Side-chain requirements for a nanobody against a helical site on Skp

A helical surface that mixes hydrocarbon with charged and amide side chains poses a double problem: a binder must cover the nonpolar patches without depriving nearby polar groups of their hydrogen bonds. The site examined here, on the Prevotellaceae protein Skp, a periplasmic chaperone for outer membrane proteins, was such a surface. All structures and binding outcomes described below came from computational prediction, and none was measured.

Target sequence: MKKNFIRAFALLTLVGLTSACNNSAPKMDEEPEAVATTTGEGMRIAYIEIDTLTAQYEFAKEKSLELEKKGTNARNTIQAKTAQLDKNAQAFQQKLQSNGFTSREQAEAAQANLQREQQNIVALQQRLENELANEQQKFLQAFQDSLDNFLADYNKDKKYDMIVNKAAVLYADKRFDITTDVVNGMNRRYKKMTASDSTKTK

Starting nanobody (VHH): QVQLVESGGGLVQPGGRLRLSCAASGFFFFLMDMQWYRQSPGTERELVAAIKALLGITDYGDSVKGRFTISRDNAKTTVYLEMNSLKPEDTATYYCSAVFNEQTYWGRGTQVTVSS

The predicted pose of the binder on its target:
């Protein structure tokens, strides 16, 4: 688990102003001349609410359920093996306390078997964690690729100059919202890509 | 962009119990490693409990082991901290934390006060 939890970020503004604005219009930075590429009729901007997209995109929904199921199954396997190890450890302690071993060698062999069982559980846990991390990375990459590829085609007709993540925007008029269009388009593309499976029995 | 909101803090007597909740707003909650941290006045923030995404492995700080239980509910996008056998030393601001895509996100914290 990652343990970095603080990034101190410096502020640096020194406030040393004294009634400087009395005899002239404030010499603020002049507002930049409006740039046609940032506003106005010559620039088309849209935004997407990524959280909404991922919640409604059928590929993402199906893959997230699949990945959650894989995680649950792996967790249940580790829990079952750990519970069995705990039982075996308790049985070993009871036998040790009751002088139930017939030799020192027998007791040492039993203890070694418990240690090996624990090591096997640790190794299995590491392998399952690595497999799930790989699946997670593949899922996130496939989602990003699907969005990027769709937007490239979508924008051939729409000709937006910029499509942004709503999360990166402090304010935007709702008319810039293309989330529903993108969701519907990506879902249609996904359905078409799976059409041979879905429409085979028609 | 992950938003975390803690709740469930309050004043409780020694030996009492509380349940903290941390609601997350991100769709990918099921892929987030979740933690609870706490900070008392004059101390550094310390790990209380952690739960990994998918495999669900948990870890606890030594001072709370056996008394606190972390859990998660992916359907509700919420992580919980069940706190039992509370002691005055558990008095702190408790923070929810998430790790996703190599970035760490923090909630605003909820106050837990244990006093008689």
């Amino acid at each position: 688990m990652k343990k970095n939890f603080i990034r101190a970020f410096a502020l640096l503004t020194l406030v040393g102003l004294t009634s400087a604005c009395n005899n002239s219009a404030p010499k603020m930075d002049e507002e930049p001349e409006a740039v046609a590429t940032t506003t106005g009729e010559g620039m088309r901007i849209a935004y997407i609410e990524i959280d909404t997209l991922t919640a409604q995109y059928e590929f993402a929904k199906e893959k997230s359920l699949e990945l959650e199921k894989k995680g649950t199954n792996a967790r249940n396997t580790i829990q079952a093996k750990t519970a069995q190890l705990d039982k075996n450890a308790q049985a070993f302690q009871q036998k040790l306390q009751s002088n139930g071993f017939t030799s020192r060698e027998q007791a040492e062999a039993a203890q070694a078997n418990l240690q090996r069982e624990q090591q096997n559980i640790v190794a299995l846990q590491q392998r399952l964690e690595n497999e799930l991390a790989n699946e997670q990375q593949k899922f996130l990459q496939a989602f990003q690729d699907s969005l990027d590829n769709f937007l490239a085609d979508y924008n051939k007709d729409k000709k937006y100059d910029m499509i942004v993540n709503k999360a990166a925007v402090l304010y935007a008029d709702k008319r810039f919202d293309i989330t529903t269009d993108v969701v519907n388009g990506m879902n249609r593309r996904y359905k078409k890509m799976t059409a041979s499976d879905s429409t085979k029995t028609k | 962009q992950v938003q975390l909101v803690e709740s469930g803090g309050g004043l409780v007597q020694p030996g009492g119990r509380l349940r903290l909740s941390c609601a997350a707003s991100g769709f990918f909650f099921f892929l987030m490693d979740m933690q609870w941290y706490r900070q008392s006045p004059g101390t550094e923030r310390e790990l209380v409990a952690a739960i990994k995404a998918l495999l669900g492995i948990t870890d606890y700080g030594d001072s709370v082991k056996g008394r606190f239980t972390i859990s998660r509910d992916n359907a509700k996008t919420t992580v919980y901290l069940e706190m039992n056998s509370l002691k005055p030393e558990d008095t702190a601001t408790y923070y929810c934390s998430a790790v996703f895509n190599e970035q760490t996100y923090w909630g605003r914290g909820t106050q837990v006060t244990v006093s008689s």

Residues were numbered sequentially along each chain, not by an antibody scheme. Each variant was built on and compared with the reference, meaning the best design so far, and its mutations were carried forward only if it became the new reference.

1. F27H/L31M reduced predicted binding. In the starting CDR1 loop, F27 lay against target T54 and A55, and L31 against target Q136, F139 and L140. The variant could not be placed reliably, so the effect of a more polar ring could not be separated from that of a more flexible chain.

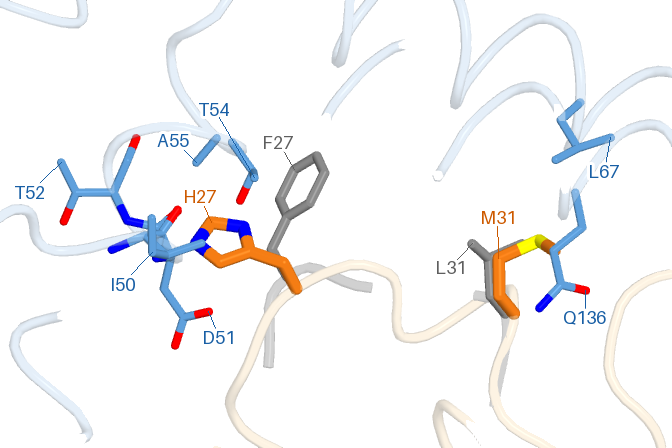
F27H/L31M overlaid on the reference pose near target T54, A55 and Q136, with old side chains gray, new ones orange and target residues blue. The close-ups each come from a single predicted structure, whose polar contacts are dashed; the discussion ignores those that don't recur across predictions.

2. With F30L, predicted binding was reduced. The CDR1 phenylalanine had covered S64, L67 and E68 along a target helix, and no dependable pose emerged without it. Since leucine is also hydrophobic, the ring's size or flat shape probably mattered.

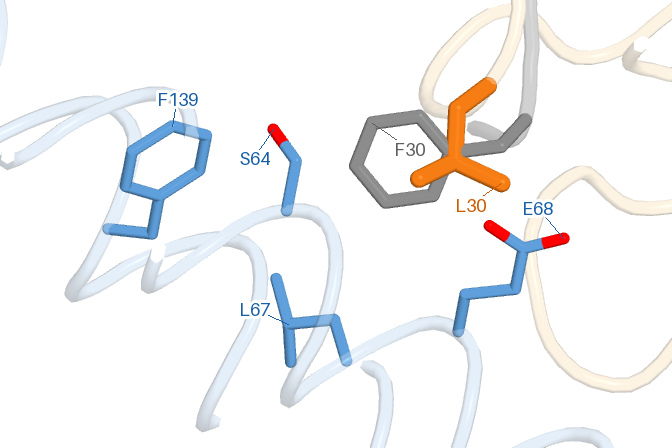
F30L beside target S64, L67, E68 and F139.

3. Predicted binding was reduced by F28Y/L55S. Binder F28 in CDR1 had contacted target T54, F139 and L140, while L55 in CDR2 met target A74, E129 and L132. The new binding mode was uncertain; either a hydroxyl in a largely nonpolar patch or the loss of leucine's hydrocarbon could have been costly.

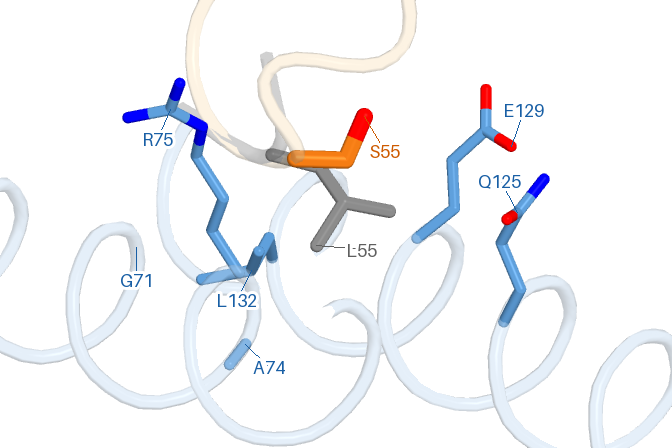
L55S overlaid on the reference pose near target A74, E129 and L132.

4. The CDR2 pair L54I/I57M reduced predicted binding. Binder L54 had rested on target L67 and L132, and binder I57 on target Q125. Both replacements preserved hydrophobicity, yet no reliable complex resulted, suggesting that side-chain shape mattered at one or both positions.

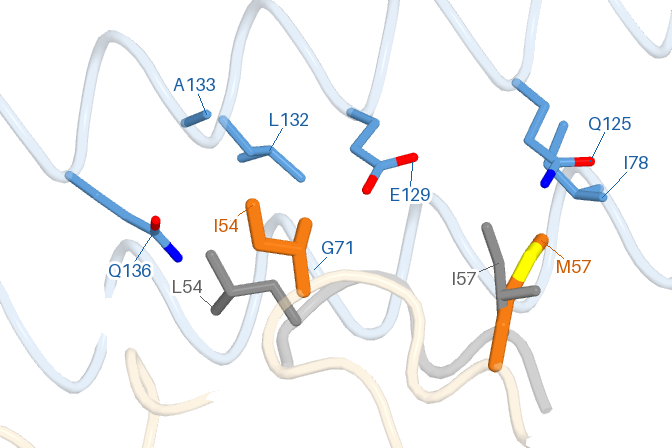
L54I/I57M with target Q125, E129 and L132.

5. A53P greatly improved predicted binding, and this variant became the reference. The CDR2 alanine had made no stable target contact, and proline only grazed target Q136, while binder F27 gained a contact with target A60. These small changes hardly explained the gain. Proline restricts backbone rotation, so it may have held the loop in a shape suited to the site.

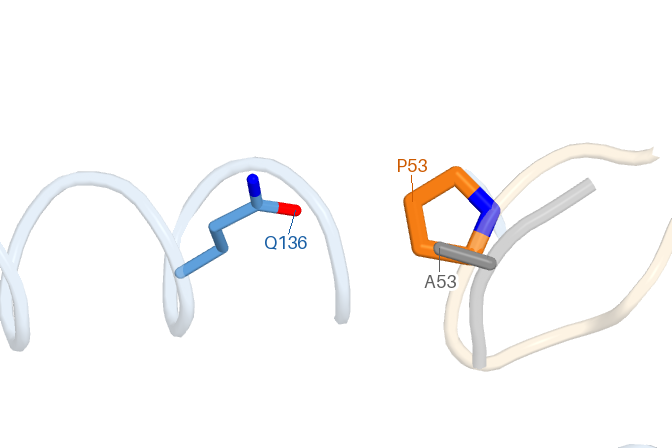
A53P next to target Q136.

6. With G56F/F100Q, predicted binding was improved, and both mutations entered the reference. In CDR2, G56 had only brushed target R75, whereas F56 packed against it, plausibly because aromatic rings pair well with arginine. In CDR3, Q100 gave up the contact of F100 with target L140. Binder F27 also exchanged target A60 and S64 for D51. Neither mutation was tested alone.

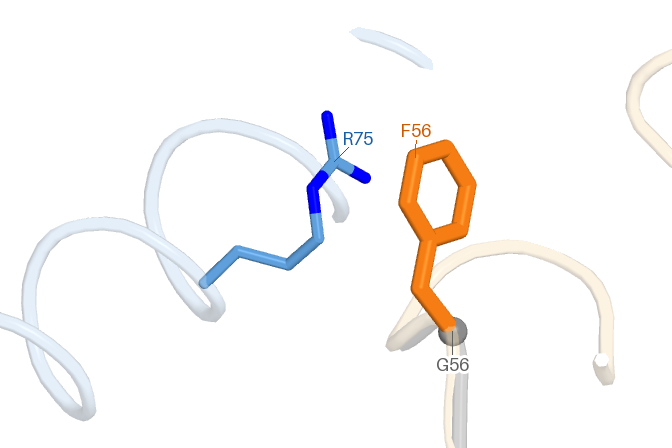
G56F beside target R75, with the old binder overlaid on the new pose.

7. F30Y/L55T sharply reduced predicted binding. Binder Y30 hydrogen-bonded to target S64 but lost the packing of F30 on L67 and E68. Binder L55 had fitted against target A74, R75, L128, E129 and L132, a surface that the shorter threonine merely skimmed. The pose shifted, and the backbone of binder L54 lost its hydrogen bond to target R75. The new polar contact apparently could not repay these losses.

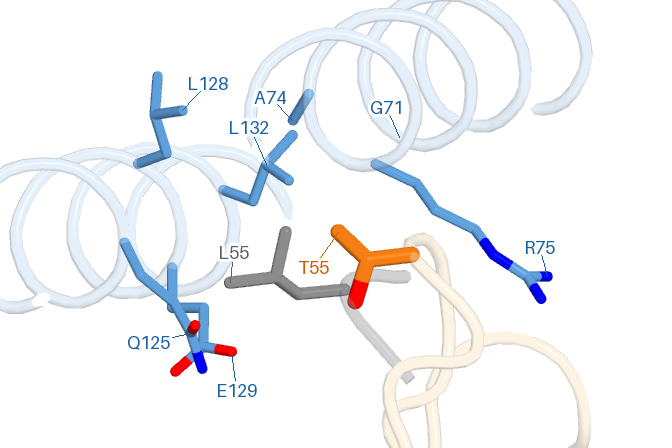
L55T among target A74, R75, L128, E129 and L132.

8. For F28A/D59S, predicted binding was greatly reduced. Binder F28 had sat among target T54, A60, F139 and L140, whereas binder D59 had no consistent partner on the target. Removal of the ring was thus the likelier cause, although the variant gave no trustworthy pose to support this.

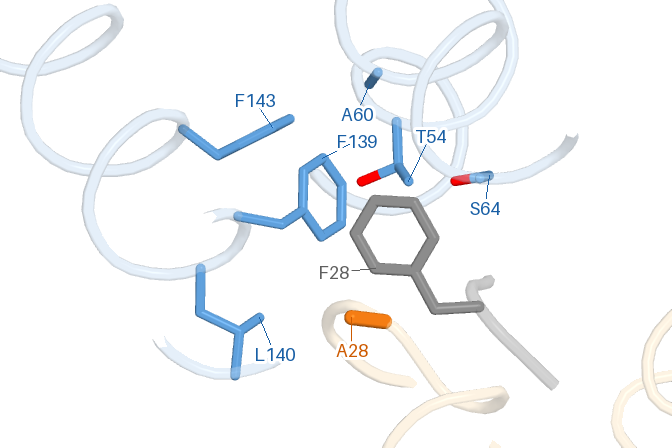
F28A facing target T54, A60, F139 and L140.

9. F30L/L31S left predicted binding much reduced. Binder L30 still reached target S64, L67 and E68 and added a backbone hydrogen bond to target Q136. Binder S31, however, lost the backbone bond of L31 to Q136 and its close packing on target Q136, F139 and L140. The nanobody shifted, bringing its F27 onto target L140 and F143. Serine was probably too small and polar for this patch, though F30L had already been unfavorable alone.

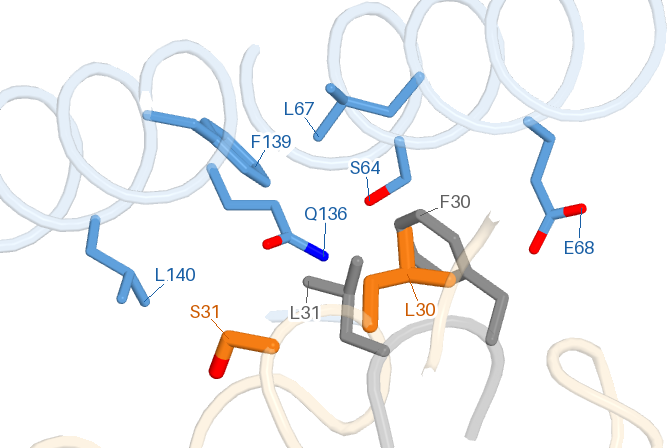
F30L/L31S with target S64, L67, E68, Q136, F139 and L140.

10. Predicted binding was strongly reduced by F27V/F28S. Binder F27 had covered target I50, D51 and T54, while its neighbor F28 reached target T54, A60, F139 and L140. No credible placement was found, consistent with CDR1 losing much of its contact surface when both rings were removed.

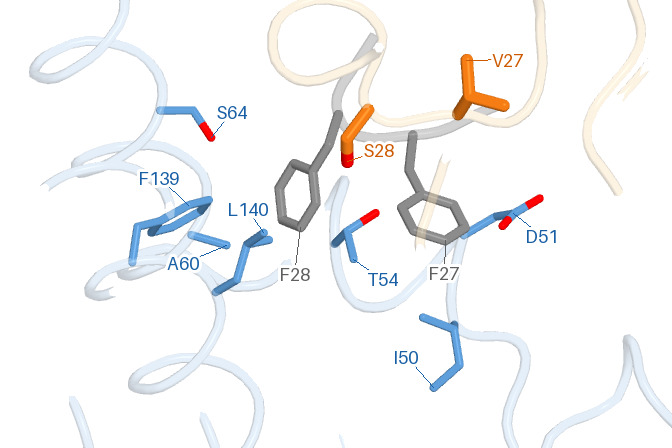
F27V/F28S overlaid on the reference pose near target I50, D51, T54, F139 and L140.

11. L55Y/D59F greatly reduced predicted binding. Binder L55 had nestled among target A74, R75, L128, E129 and L132, where tyrosine may have been too bulky. The variant's orientation was unresolved, and a cost from replacing binder D59, which lacked steady target contacts, could not be excluded.

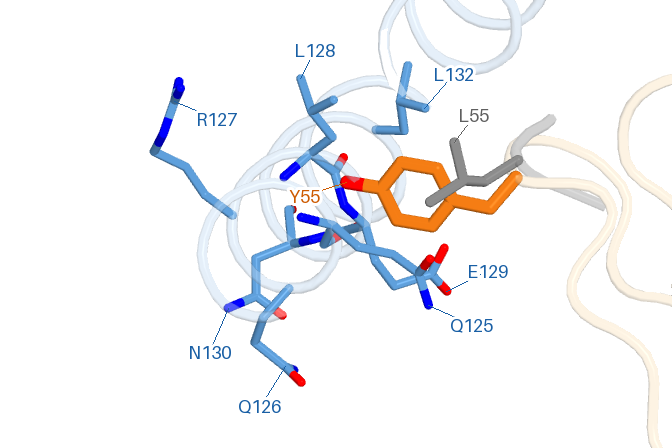
L55Y overlaid on the reference pose near target L128, E129 and L132.

12. F27H/I57T improved predicted binding, making this variant the reference. Binder H27 kept the packing of F27 on target I50, D51 and T54 and added side-chain and backbone hydrogen bonds to D51. Binder T57 hydrogen-bonded to target E129, against which isoleucine had only packed. Both mutations offered a polar partner to an acidic residue, and either could have produced the gain. The opposite outcome in variant 1 may have reflected L31M or the different background.

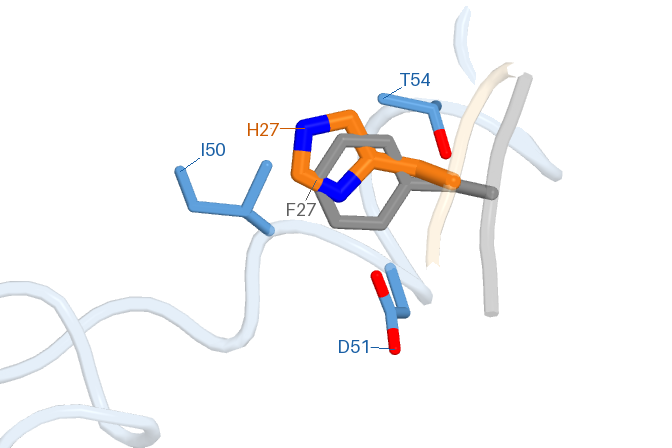
F27H beside target I50, D51 and T54.

13. With L31Y/T57I, predicted binding was severely reduced. Binder L31 had engaged target Q136, F139 and L140, and binder T57 had bonded to target E129; the new contacts could not be assigned reliably. Isoleucine lacks the bonding hydroxyl but had been tolerated in earlier references, so crowding by tyrosine seemed the larger problem.

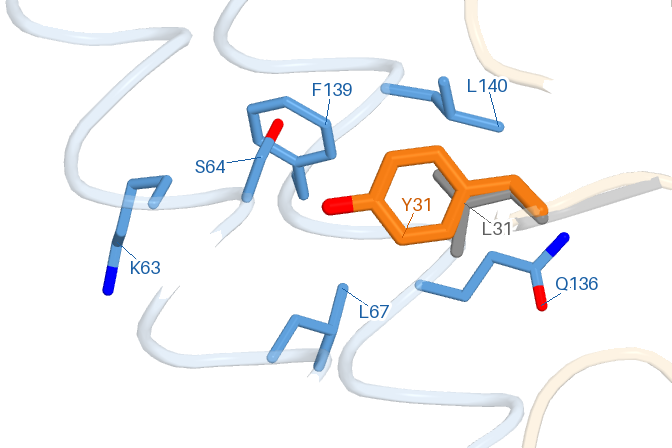
L31Y overlaid on the reference pose near target Q136, F139 and L140.

14. V99T left predicted binding essentially unchanged, and the reference kept valine. Neither residue at this CDR3 position touched the target consistently, and their similar shapes presumably disturbed the loop little.

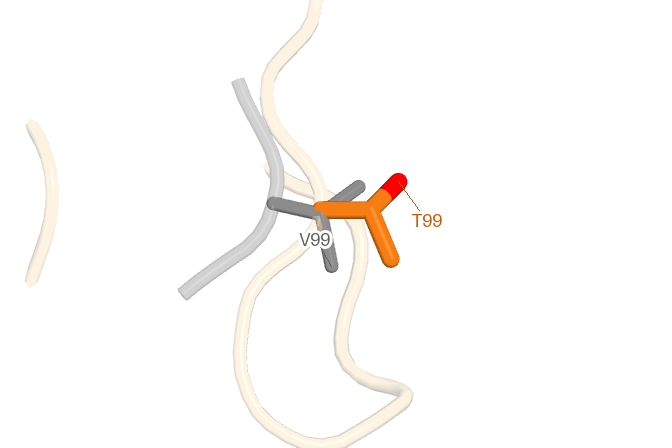
V99T, with no target residue close enough to be drawn.

15. Predicted binding was greatly reduced by L55Y/T57H. Binder L55 had contacted target A74, R75, E129 and L132, with binder T57 hydrogen-bonded to E129. As in variant 11, tyrosine at position 55 came with an uncertain pose, strengthening the case for a size limit, although histidine may also have failed to replace threonine's bond.

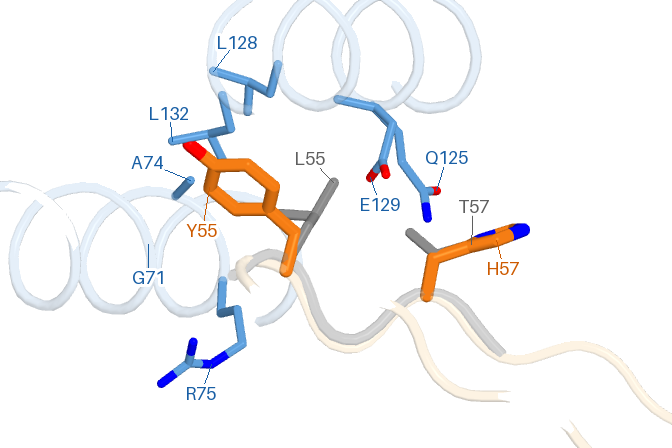
L55Y/T57H overlaid on the reference pose near target A74, R75, E129 and L132.

16. L54Y strongly reduced predicted binding. The binder's leucine had lain against target L67 and L132 while its backbone bonded to target R75. No convincing complex was obtained with tyrosine, whose longer, rigid side chain probably did not fit this space.

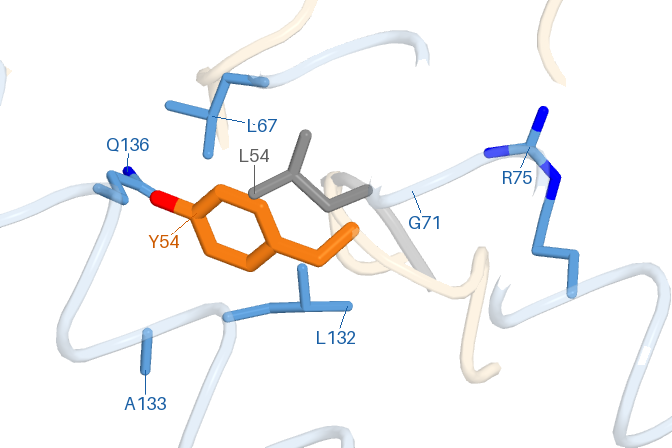
L54Y overlaid on the reference pose near target L67, R75 and L132.

The best design overall was variant 12, which carried F27H/A53P/G56F/I57T/F100Q. Its predicted binding was greatly improved over the start, and its interface was modelled with confidence.

Final sequence: QVQLVESGGGLVQPGGRLRLSCAASGHFFFLMDMQWYRQSPGTERELVAAIKPLLFTTDYGDSVKGRFTISRDNAKTTVYLEMNSLKPEDTATYYCSAVQNEQTYWGRGTQVTVSS

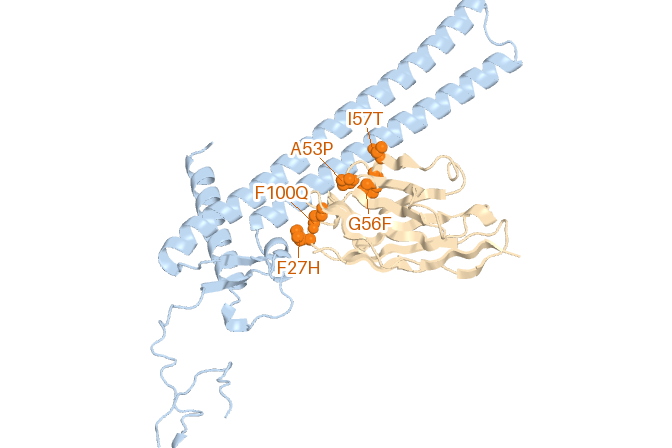
The final complex, with the target pale blue, the binder pale orange and side chains that differ from the start as orange spheres.

The predictions favored a hydrophobic core supplied by CDR1 and CDR2. In CDR1, this meant phenylalanine at 28 against target T54, A60, F139, L140 and F143, phenylalanine at 30 along target S64, L67 and E68, and leucine at 31 against target Q136, F139 and L140. In CDR2, it meant leucines at 54 and 55 around target L132, preceded by proline at 53, the only mutation shown to help on its own. Around this core, the favored designs placed an aromatic ring at binder position 56 against target R75, and hydrogen-bond donors at binder positions 27 and 57 opposite target D51 and E129, although each arrived in a pair of mutations. CDR3 positions 99 and 100 tolerated polar residues.

The predictions argued against shrinking the binder's F30 or enlarging its L54 to tyrosine. Less directly, paired mutations disfavored small or polar residues at binder positions 28, 31 and 55, and tyrosine at 28, 30, 31 and 55. Added hydrogen bonds accompanied improved predicted binding only when the core packing was preserved.